# A helical minibinder on elongation factor Ts

The binder covered a surface of elongation factor Ts where helices, strands and loops came together, mixing hydrophobic side chains with polar and charged ones. The target came from a bacterium of the candidate phyla, and its sequence may represent a single domain.

Target sequence: MAIKEDIQKLRLLTGAGVMDCKRALEEAGGDFEKAEALVRERGIVIAEKKEGRKTGAGLLKTYMHNNRVGVLLEIRAETDFAVHSEQFQELSHNVAMQIAAMDPKNVDELMEEPYIKDASLTVRDLVKQTMGKVGENITVERFCRYEL

Starting minibinder, 68 residues: MTGAEQAFALAAQVADVIENTGDVEELQRLYREQKDVLENADDMNPKERRFARGFIKFARYAIEQALQ

Structure prediction before any mutation:
Amino acid sequence: MAIKEDIQKLRLLTGAGVMDCKRALEEAGGDFEKAEALVRERGIVIAEKKEGRKTGAGLLKTYMHNNRVGVLLEIRAETDFAVHSEQFQELSHNVAMQIAAMDPKNVDELMEEPYIKDASLTVRDLVKQTMGKVGENITVERFCRYEL
Amino acid sequence: MTGAEQAFALAAQVADVIENTGDVEELQRLYREQKDVLENADDMNPKERRFARGFIKFARYAIEQALQ
């Protein structure tokens, strides 16, 4: 039987639902690290099943660093519900900041970069984790970056 | 710890300071450490060095803004 405190901790760390966290802890035999790995792996699988779905909603995110670097990012999801979520807004900000900091040549290069706030993840990993949390496909469509 | 791991950890700290405190003295300390790691590391590949250099510039801009 999963410990209630471990379920809540796992939920906070991964963003997964209560039942998914409970099942992962039960399958891992209470081993928290194994349970966390299970939850993250399942989130990636969920994200992969959603790839290819059309993303007709989205937003334009700006990021300005010292009035010397400016970024405009087009990032989309399937519906406005996901776009308005805290998870999508946070992703949009962090991706825009990544672009400002690293000057990637294009979206393909951006997606393979180590994420500046946690280099154990690529930007692609960050997007997939967010897709698992919001339950919709997310696409990074295009961006432009100016630097004085 | 490898040079790349040090560079990544410093970059994460700079991002945290920029977004949470804006403490210019801490940014200046981290900036000096970033430069020291890049100058002294002999185990970083070209992609890792590009990452480190890019974020050193990012820190420099943040310091300049804080001192204006």

Two of the binder's three helices formed the interface. Helix 1 lay against the target loop carrying Pro114, Lys117 and Ala119, and reached target His93 and Met97. Helix 3 ran from target Met102 and Ile116, past Ala101, to the region around His65, Asn66 and Arg68.

All structures and binding effects described here were predicted by computation, and none was measured in a laboratory. Each design was made from the best design so far and compared with it.

## The patch around target Ala101 and Met102

The first swap was G54H, in helix 3, where the glycine only grazed target Ala101. Predicted affinity increased, and the swap was kept. His54 rested against target Met102 and Asp103. Elsewhere, binder Glu19 gained packing on target His93, and binder Arg50 lost its salt bridge to target Glu109. The histidine probably filled space that glycine had left empty, with a ring suited to a partly polar patch.

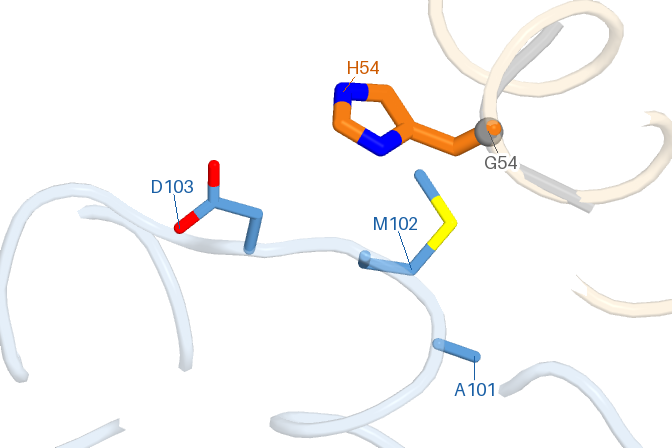
G54H beside target Ala101, Met102 and Asp103, with the old side chain in gray, the new one in orange and target residues in blue. In every panel, a dashed line is a polar contact in that particular model; a bond that most other predictions lack is treated as absent in the text.

H54E then put a glutamate in place of the ring lying on target Met102 and Asp103. Predicted affinity was far lower, so His54 stayed. The complex could not be modelled with confidence, leaving no contacts to interpret. Repulsion between the new carboxylate and target Asp103 was one plausible cause.

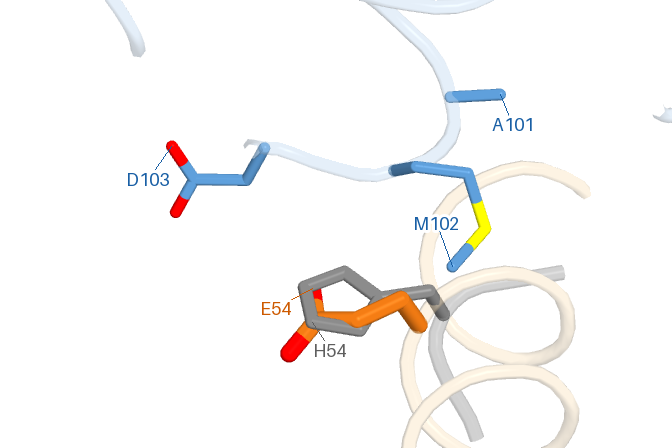
H54E with target Ala101, Met102 and Asp103.

## Binder helix 1 and the far end of helix 3

The next design combined A15V and Q65E. Binder Ala15 had touched target Lys117, while binder Gln65 lay against target Asn66. Together the swaps were expected to help, and both were carried forward. Val15 reached target Met97 and Ile116 as well as Lys117, and Glu65 kept the Asn66 contact while hydrogen bonding to that residue's backbone. Packing was lost between binder Glu19 and target His93, and between binder Phe58 and target Met97. Fuller hydrophobic contact from valine or the hydrogen bond could have explained the gain, but neither swap was tried alone.

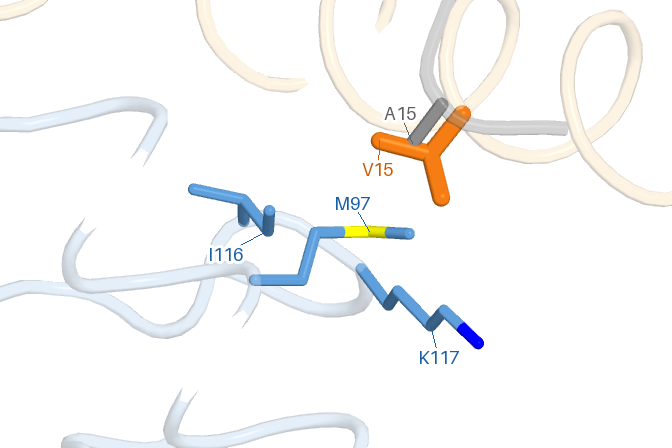
A15V with target Met97, Ile116 and Lys117.

Y61V and A62L also came as a pair. Binder Tyr61 had spread over target His65, Asn66, Arg68 and Val69, with a backbone hydrogen bond to Asn66 and another hydrogen bond to target Glu147. Binder Ala62 only brushed His65. Predicted affinity decreased, and neither swap was kept. Val61 touched just His65 and Asn66, and Leu62 pressed on His65. Distant contacts shifted too: target Pro114 lost binder Phe8 and gained binder Phe51 and Phe55, while binder Val15 left target Ile116. This suggested that the binder had settled differently, though the two swaps' contributions could not be separated.

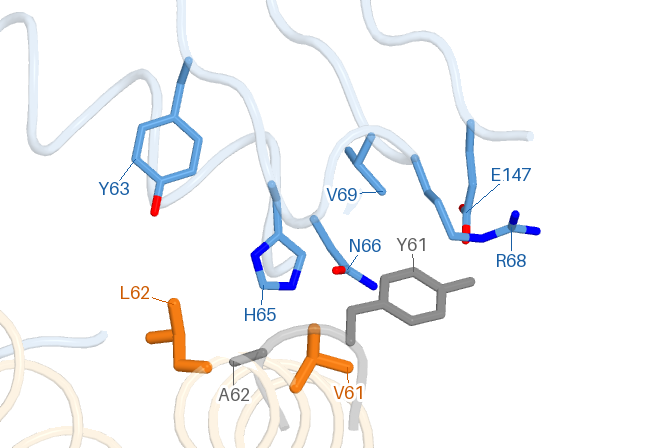
Y61V and A62L with target Tyr63, His65, Asn66, Arg68, Val69 and Glu147.

In helix 1, A11S added a hydroxyl to an alanine that scarcely reached target Ile116. Predicted affinity was about the same, and Ala11 was retained. Serine made equally marginal contact, so the position probably lay too far from the target for such a small change to matter.

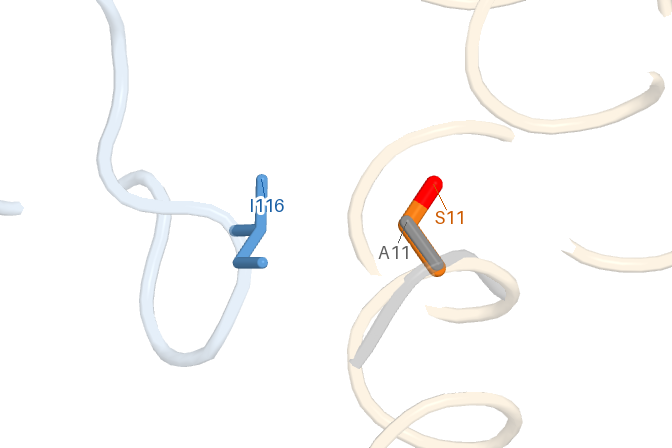
A11S near target Ile116.

## Along binder helix 3

H54F exchanged the histidine on target Met102 and Asp103 for a nonpolar ring. The swap was expected to hurt badly and was dropped. No reliable binding arrangement emerged, so contacts could not explain the loss. Since glutamate had also fared poorly, the site appeared to suit histidine's particular combination of size and polarity.

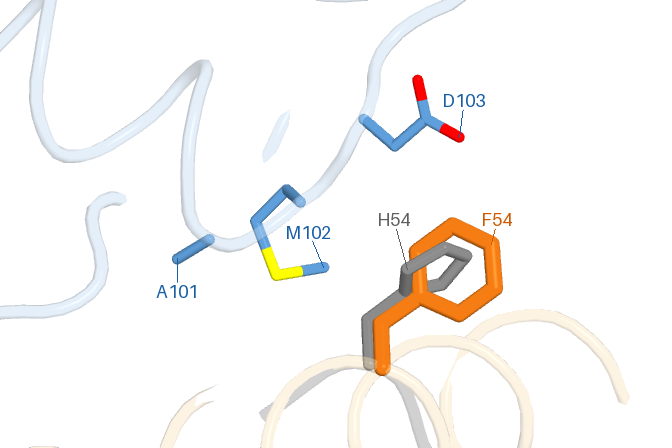
H54F with target Ala101, Met102 and Asp103.

E65D shortened the binder glutamate that lay on target Asn66 and hydrogen bonded to its backbone. Predicted affinity was lower, and Glu65 remained. Asp65 still touched Asn66 and formed a hydrogen bond with it, but no longer to the backbone. Binder Tyr61 also lost its packing and backbone hydrogen bond with Asn66. With the charge unchanged, the shorter reach had probably altered the fit around this target loop.

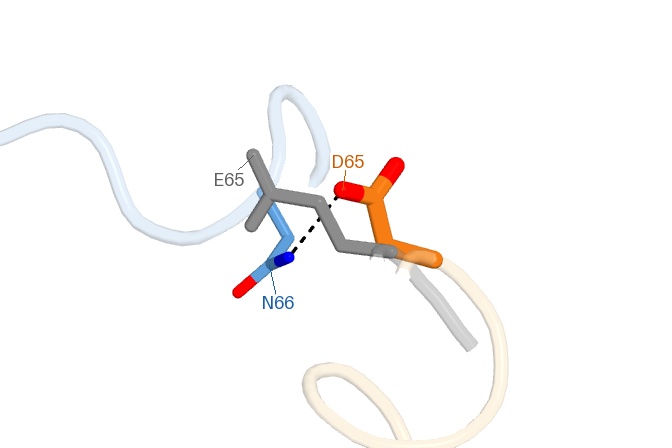
E65D beside target Asn66.

## The edges near target Pro114 and Arg68

F8Y added a hydroxyl to the helix 1 ring that sat on target Pro114 and Ala119. This design had higher predicted affinity and became the best design so far. Tyr8 touched the same two residues, so the contacts did not explain the gain. A polar tip may simply have suited a ring partly exposed to water.

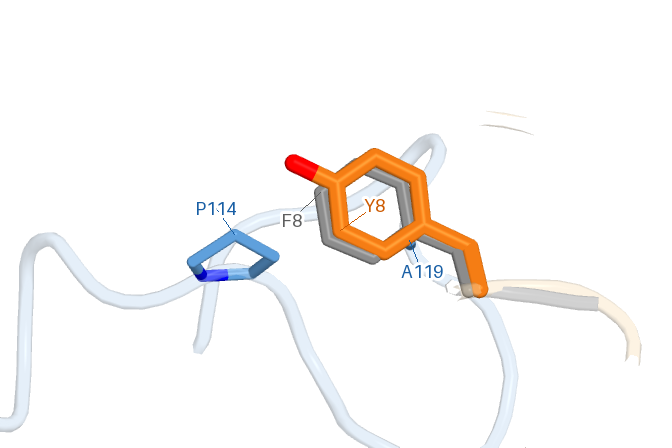
F8Y with target Pro114 and Ala119.

In helix 3, E64W put tryptophan where glutamate had formed a salt bridge with target Arg68. Predicted affinity decreased sharply, and the swap was discarded. Trp64 found no stable contact with the target. A complementary charge had given way to a bulky ring with no partner, and this design alone could not show whether the missing charge or the added bulk mattered more.

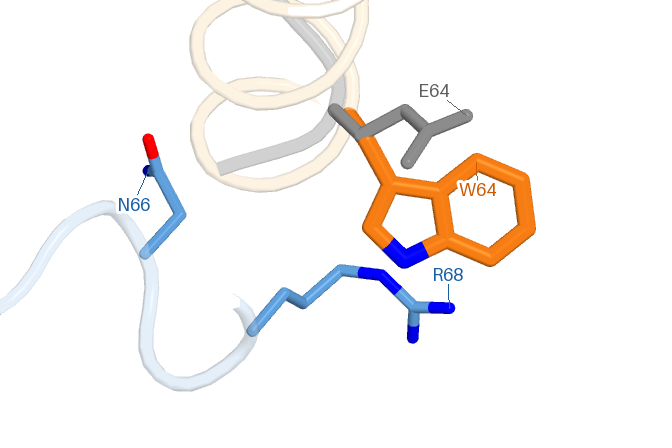
E64W with target Asn66 and Arg68.

Y61M replaced the binder tyrosine that now covered target His65, Arg68 and Val69 and hydrogen bonded to Asn66 and Glu147. Predicted affinity hardly moved, and Tyr61 stayed. Met61 lay against target His65, Asn66, Val69 and Glu147 and preserved the backbone hydrogen bond to Asn66. The hydrogen bond to Glu147 disappeared, as did the salt bridge from binder Glu64 to target Arg68. Both seemed dispensable here, which suggested that losing the bridge was not the whole explanation for E64W.

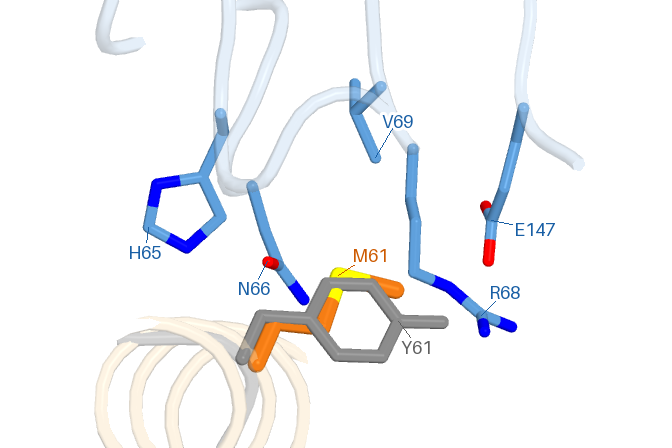
Y61M with target His65, Asn66, Arg68, Val69 and Glu147.

## The target surface from His93 to Lys117

Binder Glu19 hydrogen bonded to target His93, rested on Met97 and formed a salt bridge with Lys117. E19S exchanged it for a small, neutral side chain. Predicted affinity was much lower, so the glutamate was kept. Ser19 made only glancing contact with Met97. It apparently lacked both the length to span these target residues and the charge to pair with the lysine.

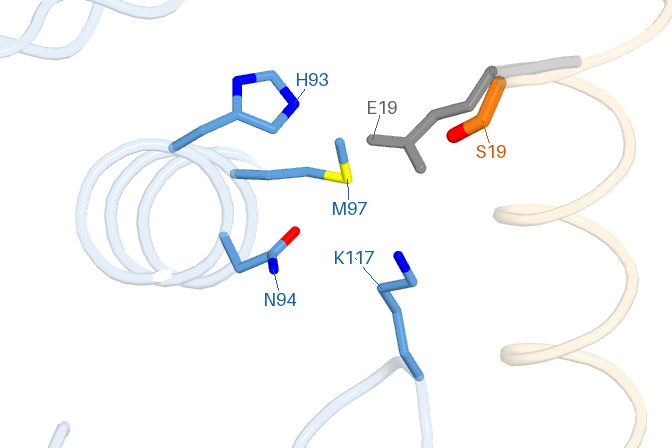
E19S with target His93, Asn94, Met97 and Lys117.

F55M placed a flexible chain where a helix 3 ring had contacted target Ala101 and Ile116. Predicted affinity increased greatly, and the swap was carried forward. Met55 itself touched only Ile116, but its neighbours gained contacts: binder His54 hydrogen bonded to the backbone of target Ala101, and binder Phe58 again reached target Met97. The slimmer side chain probably let the surrounding helix seat better, even while touching less of the target itself.

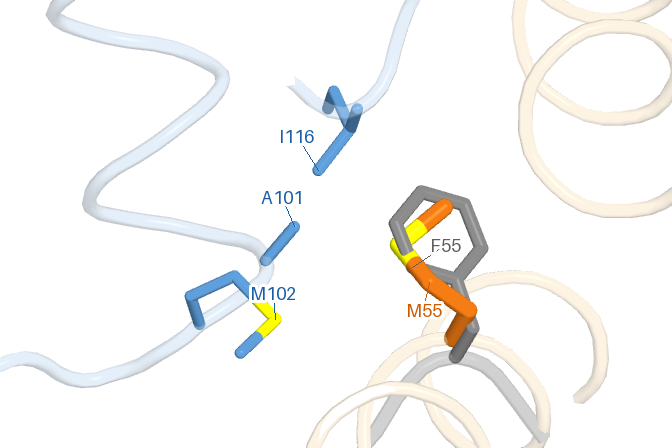
F55M with target Ala101, Met102 and Ile116.

Near the start of helix 3, K47Y replaced a lysine that skimmed target Glu112 and Pro114. There was no appreciable change in predicted affinity, and Lys47 stayed. Tyr47 had no lasting target contact, although binder Arg50 recovered its salt bridge to target Glu109. Position 47 seemed too peripheral to contribute much with either side chain.

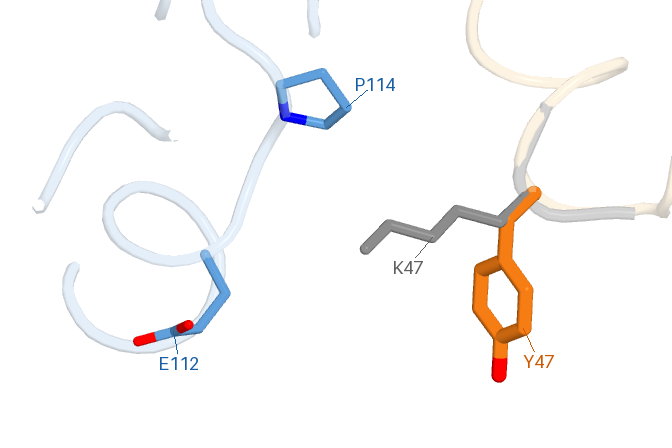
K47Y near target Glu112 and Pro114.

## The target's His65 strand and binder helix 2

Y61G removed the binder side chain that lay over target His65, Arg68 and Val69 and hydrogen bonded to Glu147. Predicted affinity remained about level, and the swap was not adopted. Gly61 barely reached target His65 and Asn66. Binder Glu64 traded its salt bridge with target Arg68 for a hydrogen bond to Asn66, and binder Glu65 gained a backbone hydrogen bond to the same residue. These bonds may have compensated, or the tyrosine may have contributed less than its broad contact implied.

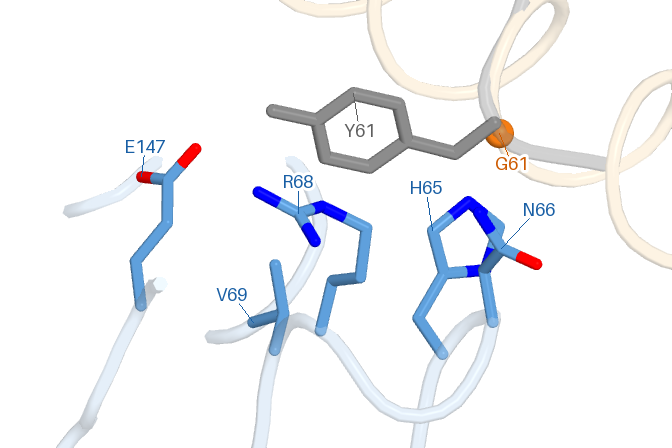
Y61G with target His65, Asn66, Arg68, Val69 and Glu147.

V24A and Q34M changed two helix 2 residues, neither of which had steady contact with the target. The pair left predicted affinity essentially unchanged and was set aside. Ala24 and Met34 also stayed out of the interface, which probably explained the result. The hydrogen bond from binder His54 to the backbone of target Ala101 was lost without evident cost.

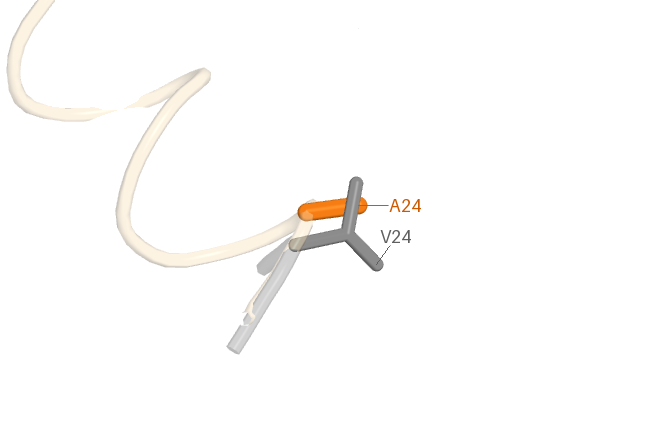
V24A, with no target residue close enough to be drawn.

Y61D introduced a short acid in place of the tyrosine, which still lay on target His65, Arg68 and Val69 and bonded to Asn66 and Glu147. Predicted affinity was similar to that of the best design so far, and Tyr61 was retained. Asp61 kept the His65 contact and the backbone hydrogen bond to Asn66, while binder Glu64 lost its bridge to target Arg68. With methionine, glycine and aspartate all tolerated, position 61 looked permissive. That cast suspicion on Leu62 in the earlier Y61V and A62L pair, although a penalty specific to valine, a relatively poor helix former, remained possible.

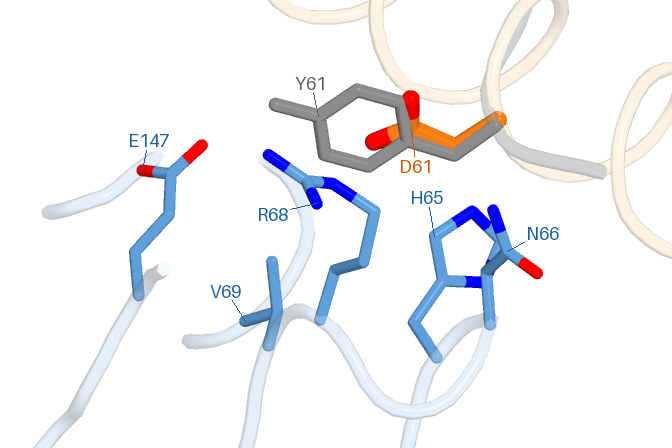
Y61D with target His65, Asn66, Arg68, Val69 and Glu147.

F58L substituted leucine for a binder ring that sat among target Tyr63, His65, Met97, Ala100 and Ala101, at a position with a backbone hydrogen bond to His65. The swap was expected to hurt severely, and Phe58 stayed. Leu58 kept the hydrogen bond and touched His65 and Ala101, but lost Tyr63, Met97 and Ala100. This pocket probably needed the size and flat shape of the ring as well as its hydrophobicity.

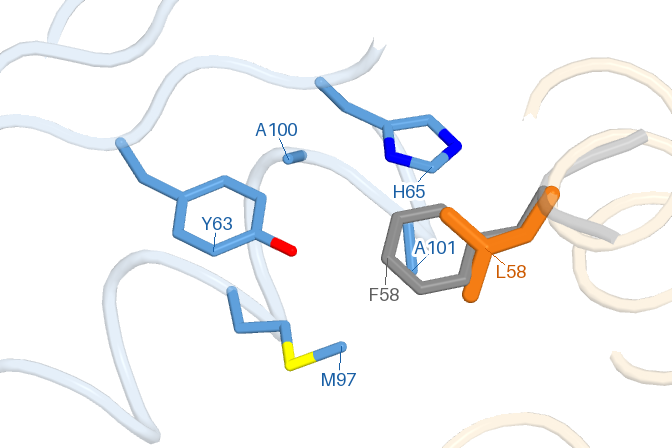
F58L with target Tyr63, His65, Met97, Ala100 and Ala101.

## The whole interface

The best design overall was the one produced by F55M, which also carried F8Y, A15V, G54H and Q65E. Its predicted affinity was far higher than that of the starting design, and its interface was modelled with confidence.

Final sequence: MTGAEQAYALAAQVVDVIENTGDVEELQRLYREQKDVLENADDMNPKERRFARHMIKFARYAIEEALQ

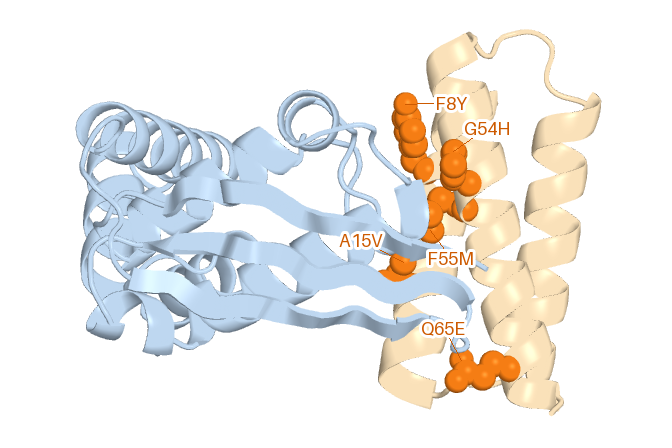
The final complex, with the target in pale blue, the binder in pale orange and the side chains that differ from the start as orange spheres.

On helix 3, the predictions favored an aromatic Phe58 in the pocket between the target's His65 strand and Met97 helix, a flexible Met55 on target Ile116, and a polar His54 ring beside target Ala101 and Met102. On helix 1, they favored a long acidic Glu19 reaching target His93 and Lys117, and Tyr8 on target Pro114 and Ala119. Binder Val15 and Glu65 were favored as a pair. Binder Arg50 and Phe51 also contacted the target around Met102, but were never varied.

The predictions argued against glutamate or phenylalanine at binder position 54, leucine at 58, serine at 19, tryptophan at 64, aspartate at 65, and Val61 combined with Leu62. They were largely indifferent to the swaps tried at 11, 24, 34 and 47, and to the single swaps at 61. Overall, they favored side chains sized to fit the target's hydrophobic patch at Met97, Ala101 and Ile116, flanked by glutamates long enough to reach its polar and basic edges.